Scientist: The target is the DNA binding domain-containing protein of a methylated-DNA-[protein]-cysteine S-methyltransferase from the Parcubacteria group.

Target sequence: MEKERSGFFRRVYSVAKGIPEGKVMTYGQIASVLGTRDARKVGWALHGNTDLKIPCHRVVNKNGGVALNYAFSGGWREQKRRLLKEGVRFINETHVDLEKHLWHRN

Starting minibinder, 86 residues: MEELEEILERMEEILEELGDVVDNFDPAVDTEEVSRRVFRMLSRGMRLYRRYLRLARELGDEEGIRRVRRLHRRMRRRMEELADRQ

Modelled complex:
């Protein structure tokens, strides 16, 4: 086994690092990019992350909803605060306007 | 002080339970129930980690900070192991 032992979690972080400021991706989108349909594992990677260089706050559920158990101090409210600071619009208290902010990776 | 040790004990219990799940994981029989159980363990573990870290920093307890970070790394390694079995 070569030094390509970067597992699934590191691949998730690599995708998340590519999300531009002001944009979001869904857990399902990230799973699809990585060749799986198991968005739950993407959630495991992002919710357990403590590295602030990974923009986990830019990942939302399929309906644009912020995460209830977000790993950052302050929970989902901190996720929302960061998104608002980046210019992301919300359609209600907890859901991002996906029509305007969904990132389609190129 | 005793609150900090209680938090660590709870995290150790979560880590033991997670280890049991990982060690007994069979992708042929993996179910939605197992996935929800894992998510609950992760969520609780991260809340305990965050609370411990905040308290340890307020107290200047550098050894406590190192201890809880080691527990967090152990939990993440088990989660990574589980995720990589697909």
């Amino acid at each position: 086994m070569e030094k390509e032992r970067s597992g699934f979690f590191r691949r998730v972080y690599s995708v998340a690092k590519g999300i531009p400021e002001g944009k979001v991706m869904t857990y399902g989108q990230i799973a699809s990019v990585l060749g799986t349909r198991d968005a739950r594992k993407v959630g495991w990677a992002l919710h357990g992350n403590t590295d602030l260089k990974i923009p986990c706050h830019r990942v939302v559920n399929k309906n644009g909803g912020v995460a209830l158990n977000y790993a950052f101090s302050g929970g989902w409210r901190e996720q929302k605060r960061r998104l608002l600071k980046e210019g992301v619009r919300f359609i209600n208290e907890t859901h991002v306007d996906l029509e305007k902010h969904l990132w389609h990776r190129n | 002080m005793e609150e900090l040790e209680e938090i660590l004990e709870r995290m150790e219990e979560i880590l033991e339970e997670l280890g049991d799940v990982v060690d007994n994981f069979d992708p042929a029989v993996d179910t939605e129930e197992v996935s929800r159980r894992v998510f609950r363990m992760l969520s609780r573990g991260m809340r305990l980690y965050r609370r411990y870290l905040r308290l340890a920093r307020e107290l200047g307890d550098e050894e406590g900070i190192r201890r809880v970070r080691r527990l967090h790394r152990r939990m993440r390694r088990r989660m990574e192991e589980l995720a990589d079995r697909q």

How does the binder sit?

Colleague: Its second and third helices face the target. Binder V38, L42, M79, L82 and A83 gather around target W44, and the third helix also covers target F9. All structures here, and all gains, losses and neutral effects, are computed rather than measured.

Scientist: The first trial edits the binder with I14V in the first helix, D30P in a loop and D84E in the third helix. Only D84 has a steady target contact, a hydrogen bond to the F8 backbone. Tell me plainly whether this helps or harms.

Colleague: It harms predicted binding, so the starting design stays. None of the new residues holds a contact, and binder A83 leaves target F9, though binder E32 gains a salt bridge to target R40. No single edit can be blamed.

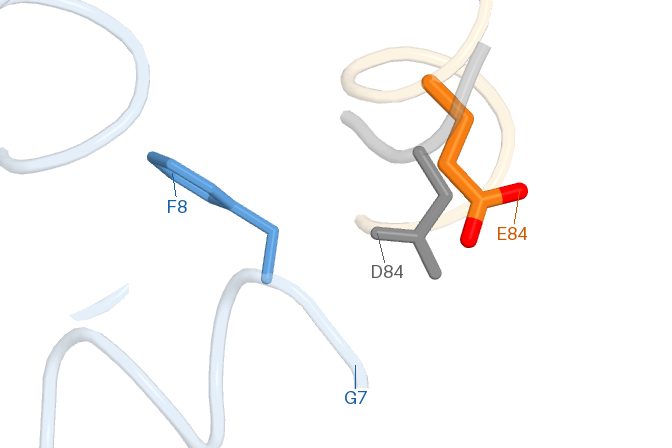
D84E near target G7 and F8, with the old side chain gray, the new one orange and target residues blue. The close-ups each come from a single predicted structure, whose polar contacts are dashed; the text goes by what most predictions agree on, which may be fewer bonds.

Scientist: Binder L42, in the second helix, rests against target W44 and H47. L42V would impair recognition. True?

Colleague: True, in the prediction. Valine keeps target H47 but loses W44, probably because it is too short to span both rings.

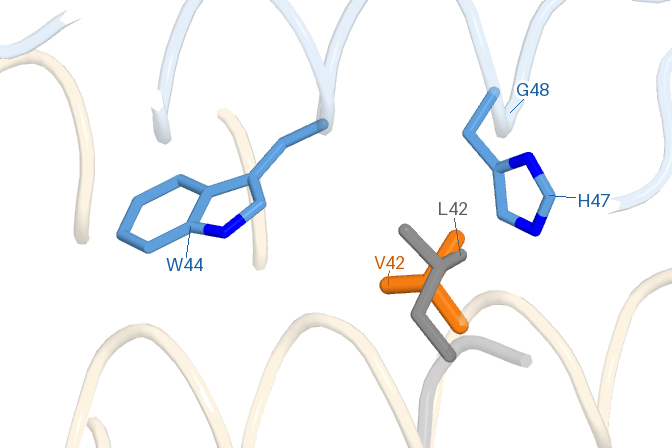
L42V with target W44, H47 and G48.

Scientist: What would you expect from S43T, R76Q and L82I? Binder S43 grazes target N69, and L82 meets target W44. R76 lies against target F9 and hydrogen-bonds to Y13 and the G48 backbone.

Colleague: Expect roughly unchanged binding, so these are not kept. T43 hydrogen-bonds to target H47, Q76 still reaches the same partners, and I82 stays on target W44. Binder E80 gains backbone hydrogen bonds while A83 and D84 lose contacts, so the effects may cancel.

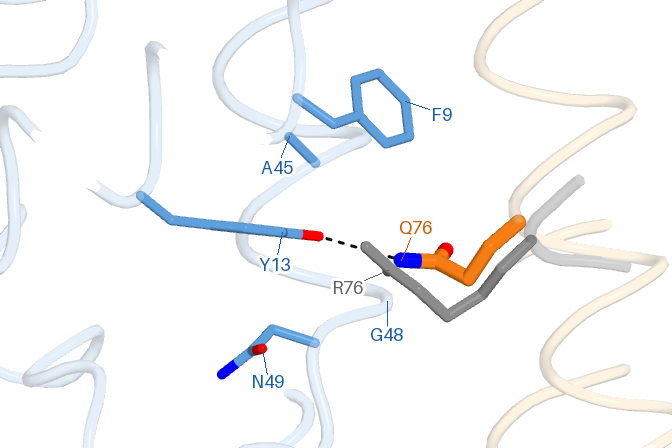
R76Q with target F9, Y13 and G48.

Scientist: Does R76M alone, replacing that same third-helix arginine, help or harm?

Colleague: It helps predicted binding and gives the best design so far. Methionine fits against target F9 and G48, although arginine's hydrogen bonds go, as does binder D84's. A flexible nonpolar chain probably suits this patch better than a charge, which is costly to pull out of water.

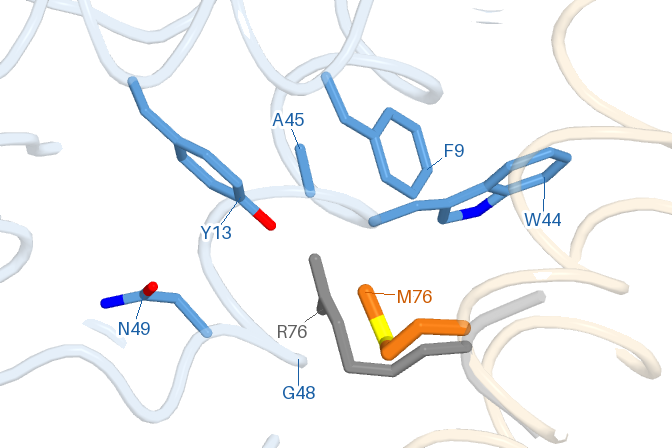
R76M with target F9, Y13, W44 and G48.

Scientist: With M76 carried forward, take S35R, L42K and D84L. The old residues touch target R40, W44 and, faintly, F8, respectively. These edits would impair recognition. True?

Colleague: True, predicted recognition is far poorer. No reliable pose emerges, so new contacts cannot be described. Positive charges beside target R40 and against W44 are plausible causes, but neither is isolated.

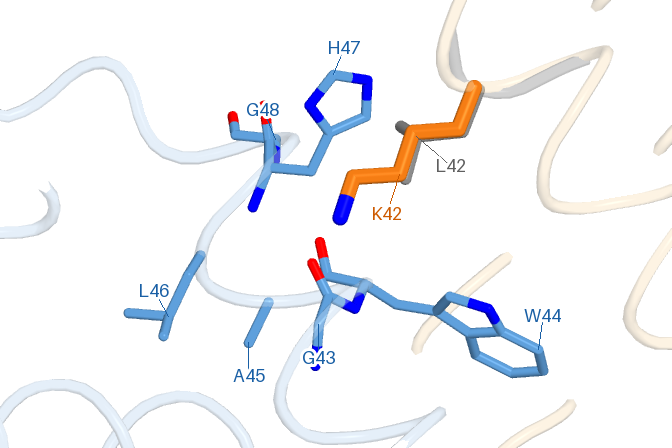
L42K, laid onto the earlier design's pose, with target W44, H47 and G48.

Scientist: Binder Y49, in the second helix, leans on target T50. What would you expect from Y49Q?

Colleague: Expect about the same binding, and Y49 stays. Glutamine only brushes target T50, while binder L42 and H72 gain packing against target G48. The aromatic ring seems dispensable.

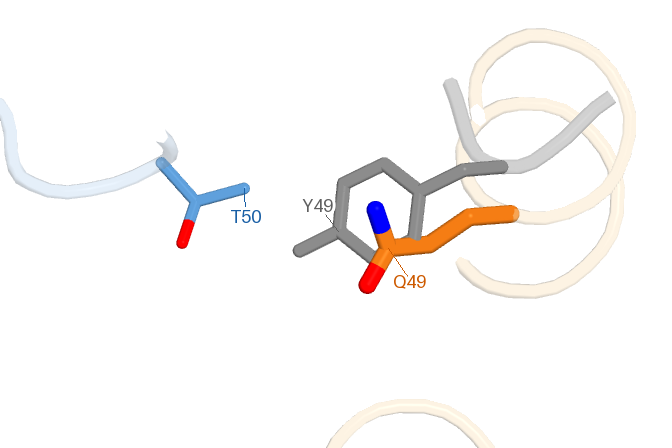
Y49Q with target T50.

Scientist: Next are H72S, E80R and L82F, all in the third helix. H72 hydrogen-bonds to the target's G48 backbone and touches T50, while E80 and L82 meet target F9 and W44, respectively. Help or harm?

Colleague: They greatly harm predicted binding. S72 loses the hydrogen bond and hardly reaches target T50. R80 and F82 keep their partners, but binder F39 and Q86 replace V38 on target W44, and binder S35 leaves target R40. Both the lost bond and the rearranged packing may matter.

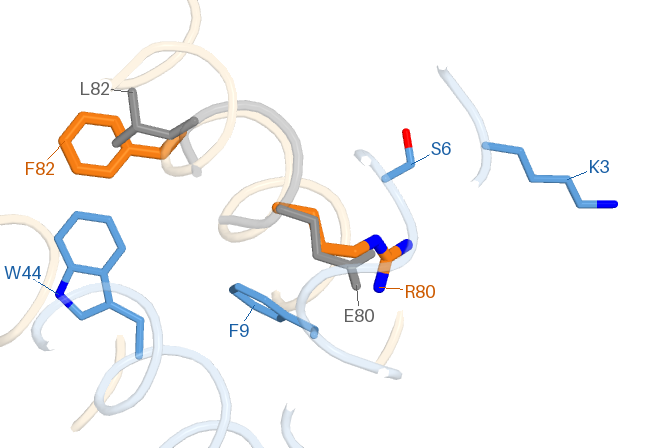
E80R and L82F with target K3, S6, F9 and W44.

Scientist: Binder L42 touches target W44, A83 nestles among target F9, K41 and W44, and D84 grazes target F8. L42I, A83E and D84L would impair recognition. True?

Colleague: True, and the predicted loss is large. I42 reaches target W44 and H47, but L84 holds nothing. E83 touches target F8 and K41, giving up F9, W44 and alanine's backbone hydrogen bond to K41. Binder M79 also leaves target W44. Glutamate may be too large and polar for alanine's niche.

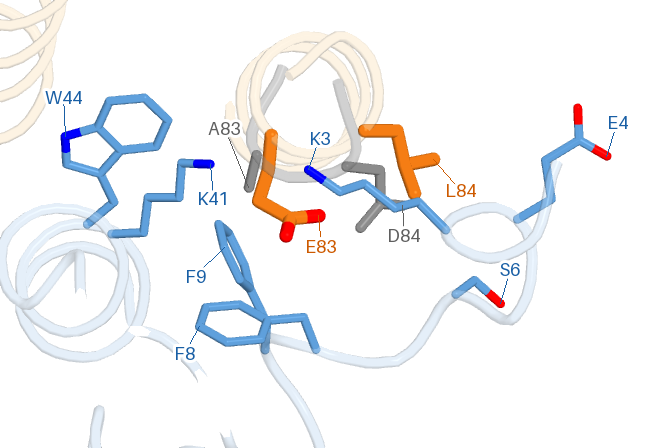
A83E and D84L with target F8, F9, K41 and W44.

Scientist: Binder E32, early in the second helix, forms a salt bridge with target R40. What should I expect from E32D?

Colleague: Expect little change in binding, so E32 stays. Aspartate keeps the bridge, suggesting that either length of acid can serve.

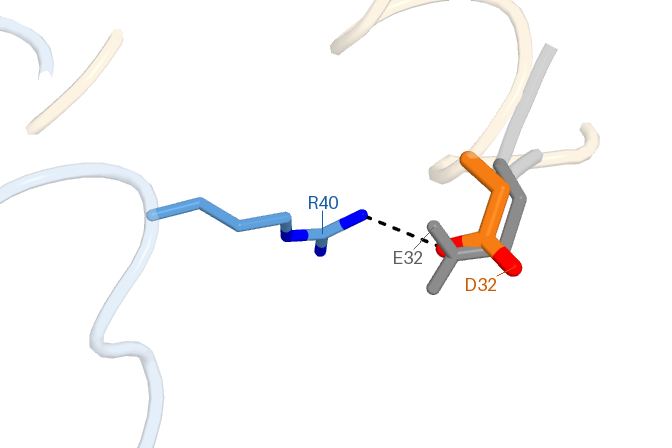
E32D with target R40.

Scientist: Do S35E, S43Y and M46S help or harm? Along the second helix, S35 touches target R40, S43 skims target N69, and M46 covers target G48.

Colleague: They harm modelled binding severely. E35 forms a salt bridge with target R40 and Y43 lies against target N69 and A71, but S46 makes only glancing contacts. Glycine leaves its backbone exposed, so losing methionine's cover may outweigh those gains.

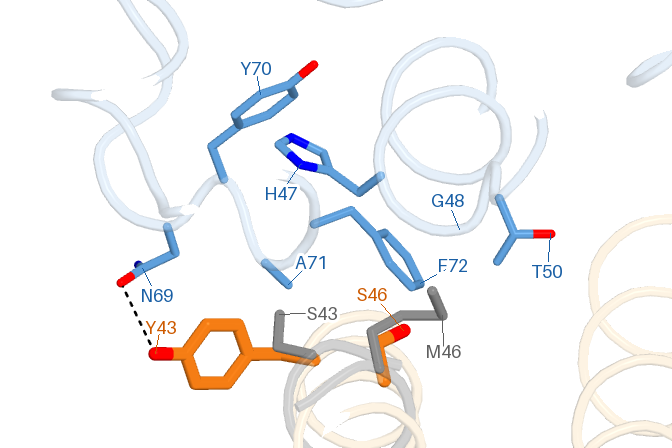
S43Y and M46S with target H47, G48, N69 and A71.

Scientist: Take S35D, D84E and Q86M. S35 touches target R40, D84 grazes target F8, and terminal Q86 brushes target D38 and K41. These would impair recognition. True?

Colleague: Not true; predicted recognition improves, making this the best design so far. D35 contacts target R40 and W44 and hydrogen-bonds to W44. E84 rests on target F8 and bonds to its backbone, and M86 settles against target W44, though binder A83 leaves target F9. Surrounding the tryptophan more fully may help, but the credit cannot be divided. D84E also appeared in the unfavorable first trial.

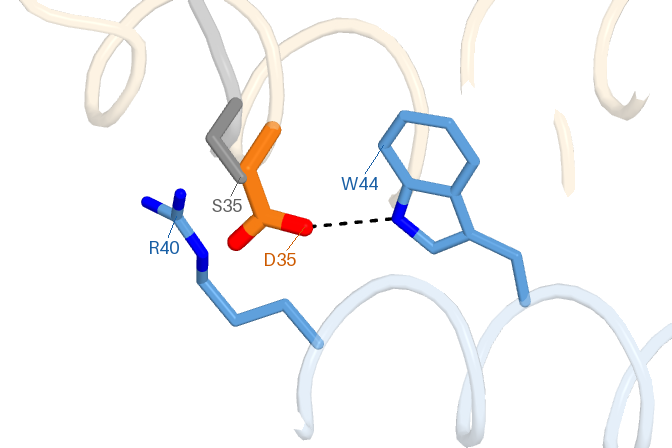
S35D with target R40 and W44.

Scientist: With those edits kept, what would you expect from E84Y, replacing the glutamate on target F8?

Colleague: Expect weaker binding, likely. Tyrosine keeps the backbone hydrogen bond but loses the packing, and a new bond from binder S43 to target H47 does not compensate. The rigid ring may fit this edge less well.

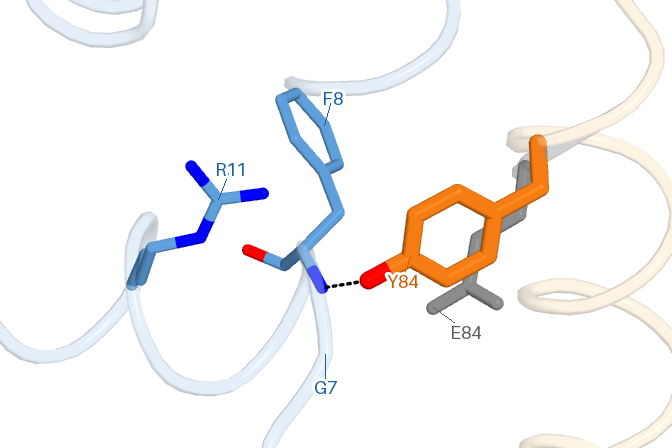
E84Y with target G7, F8 and R11.

Scientist: Binder V38, in the second helix, sits against target W44. Does V38M help or harm?

Colleague: Neither, really, in the prediction, so V38 stays. Methionine still meets target W44, while binder A83 regains target F9 and binder F39 loses target H47. There appears to be room for either nonpolar chain.

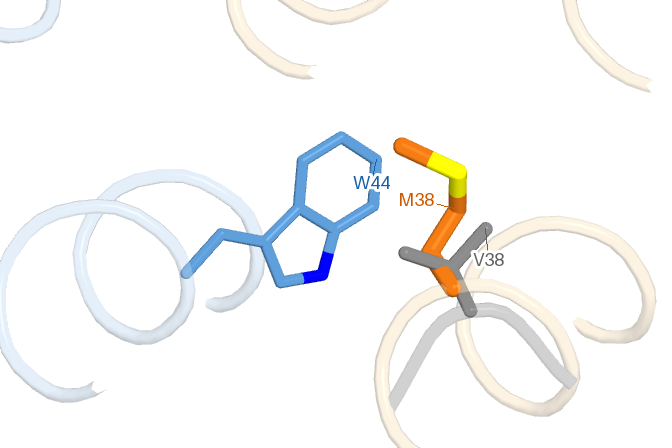
V38M with target W44.

Scientist: Binder F39 touches target H47, and M76 covers target F9 and G48. Binder E80 now meets target G7 and F9 and hydrogen-bonds to the F8 and F9 backbone. F39G, M76I and E80K would impair recognition. True?

Colleague: True, computed binding falls sharply. I76 keeps methionine's partners, but G39 holds nothing, K80 retains only packing on target F9, and binder R50 leaves target S73. Glycine may loosen the helix, and lysine's side chain cannot accept hydrogen bonds as glutamate's does.

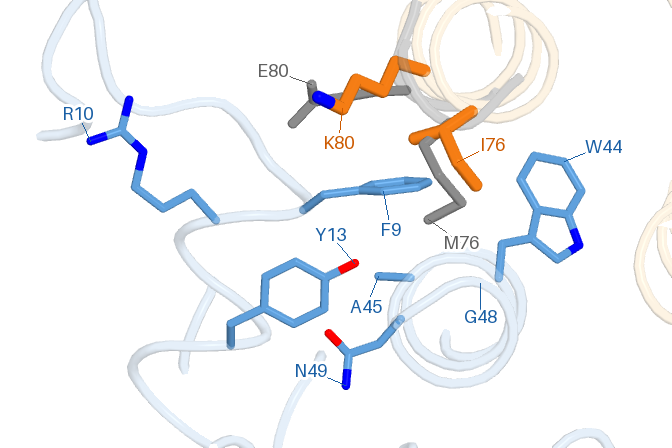
M76I and E80K with target F9, R10, Y13 and G48.

Scientist: What would you expect from R50Y, E80D and A83D? R50 lies against target F72 and S73, E80 holds the target's F8 and F9 backbone, and A83 fits against target K41 and W44.

Colleague: Expect far weaker binding. The binder has no dependable placement, so contacts cannot explain it. As with A83E, an acid may be unwelcome at position 83, but both came with other edits.

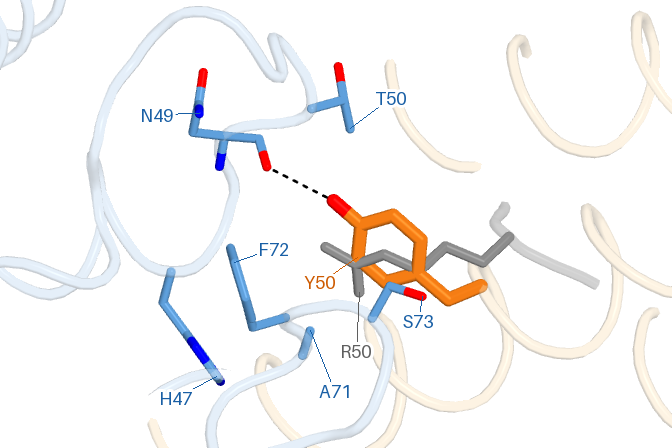
R50Y with target H47, T50, F72 and S73.

Scientist: D35S, M76R and E84D restore starting residues. D35 engages target R40 and W44, M76 target F9 and G48, and E84 target F8. Help or harm?

Colleague: They harm predicted binding greatly. S35 loses target W44, R76 touches only target F9, and D84 keeps the backbone bond without the packing. Binder E80 also loses its bond to target F8. M86 alone apparently cannot sustain the earlier gains.

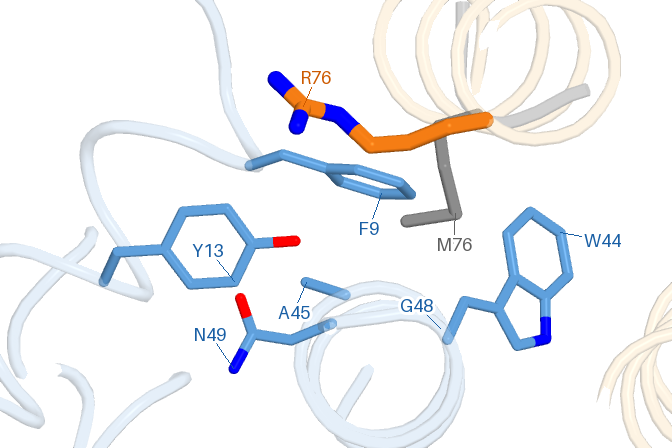
M76R with target F9, Y13, W44 and G48.

Scientist: Binder T31 hydrogen-bonds to target R40, H72 to the target's G48 backbone, and E80 to its F8 and F9 backbone. T31D, H72T and E80H would impair recognition. True?

Colleague: True, by a wide predicted margin. All those bonds disappear, along with binder D35's bond to target W44, although H80 still touches target F9. Polar replacements probably need matching reach and geometry.

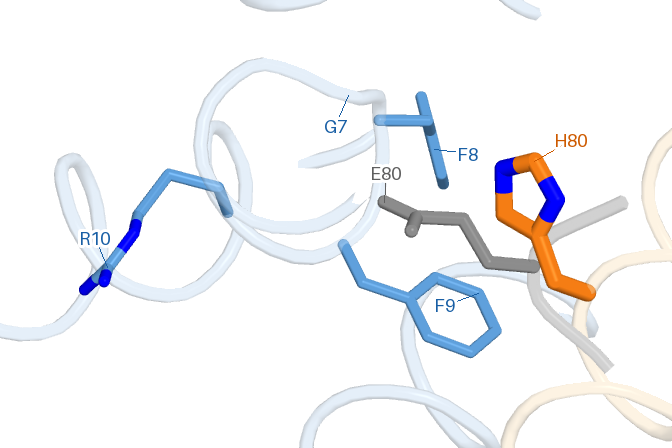
E80H with target G7, F8, F9 and R10.

Scientist: Which design is best overall?

Colleague: The one carrying S35D, R76M, D84E and Q86M. It is predicted to bind far better than the start, with a confidently modelled interface.

Final sequence: MEELEEILERMEEILEELGDVVDNFDPAVDTEEVDRRVFRMLSRGMRLYRRYLRLARELGDEEGIRRVRRLHRRMMRRMEELAERM

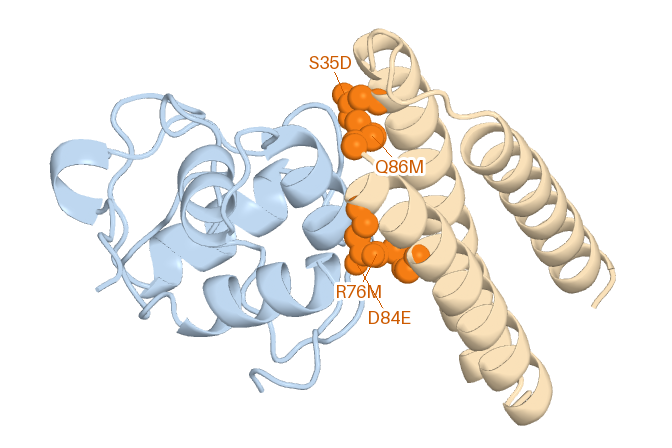
The whole final complex, with the target pale blue, the binder pale orange and side chains that differ from the start as orange spheres.

Scientist: What does this target want from a binder?

Colleague: The predictions favor nonpolar cover over target F9, W44 and G48. The clearest evidence is for methionine over arginine at binder position 76 and leucine over valine at 42. Binder V38, L82, small A83 and M86 surround target W44, while binder F39, M46 and M79 cover target H47, G48 and F9, respectively.

Around that core, they favor well-placed hydrogen bonds: binder T31 and D35 toward target R40 and W44, and binder H72, E80 and E84 toward exposed target backbone. Binder positions 32, 38 and 49 tolerate the replacements tried.

They disfavor tyrosine at 84. Less certainly, because those edits came in groups, they also disfavor charge at 42 or 83, smaller side chains at 39, 46 or 72, and replacing the glutamate at 80.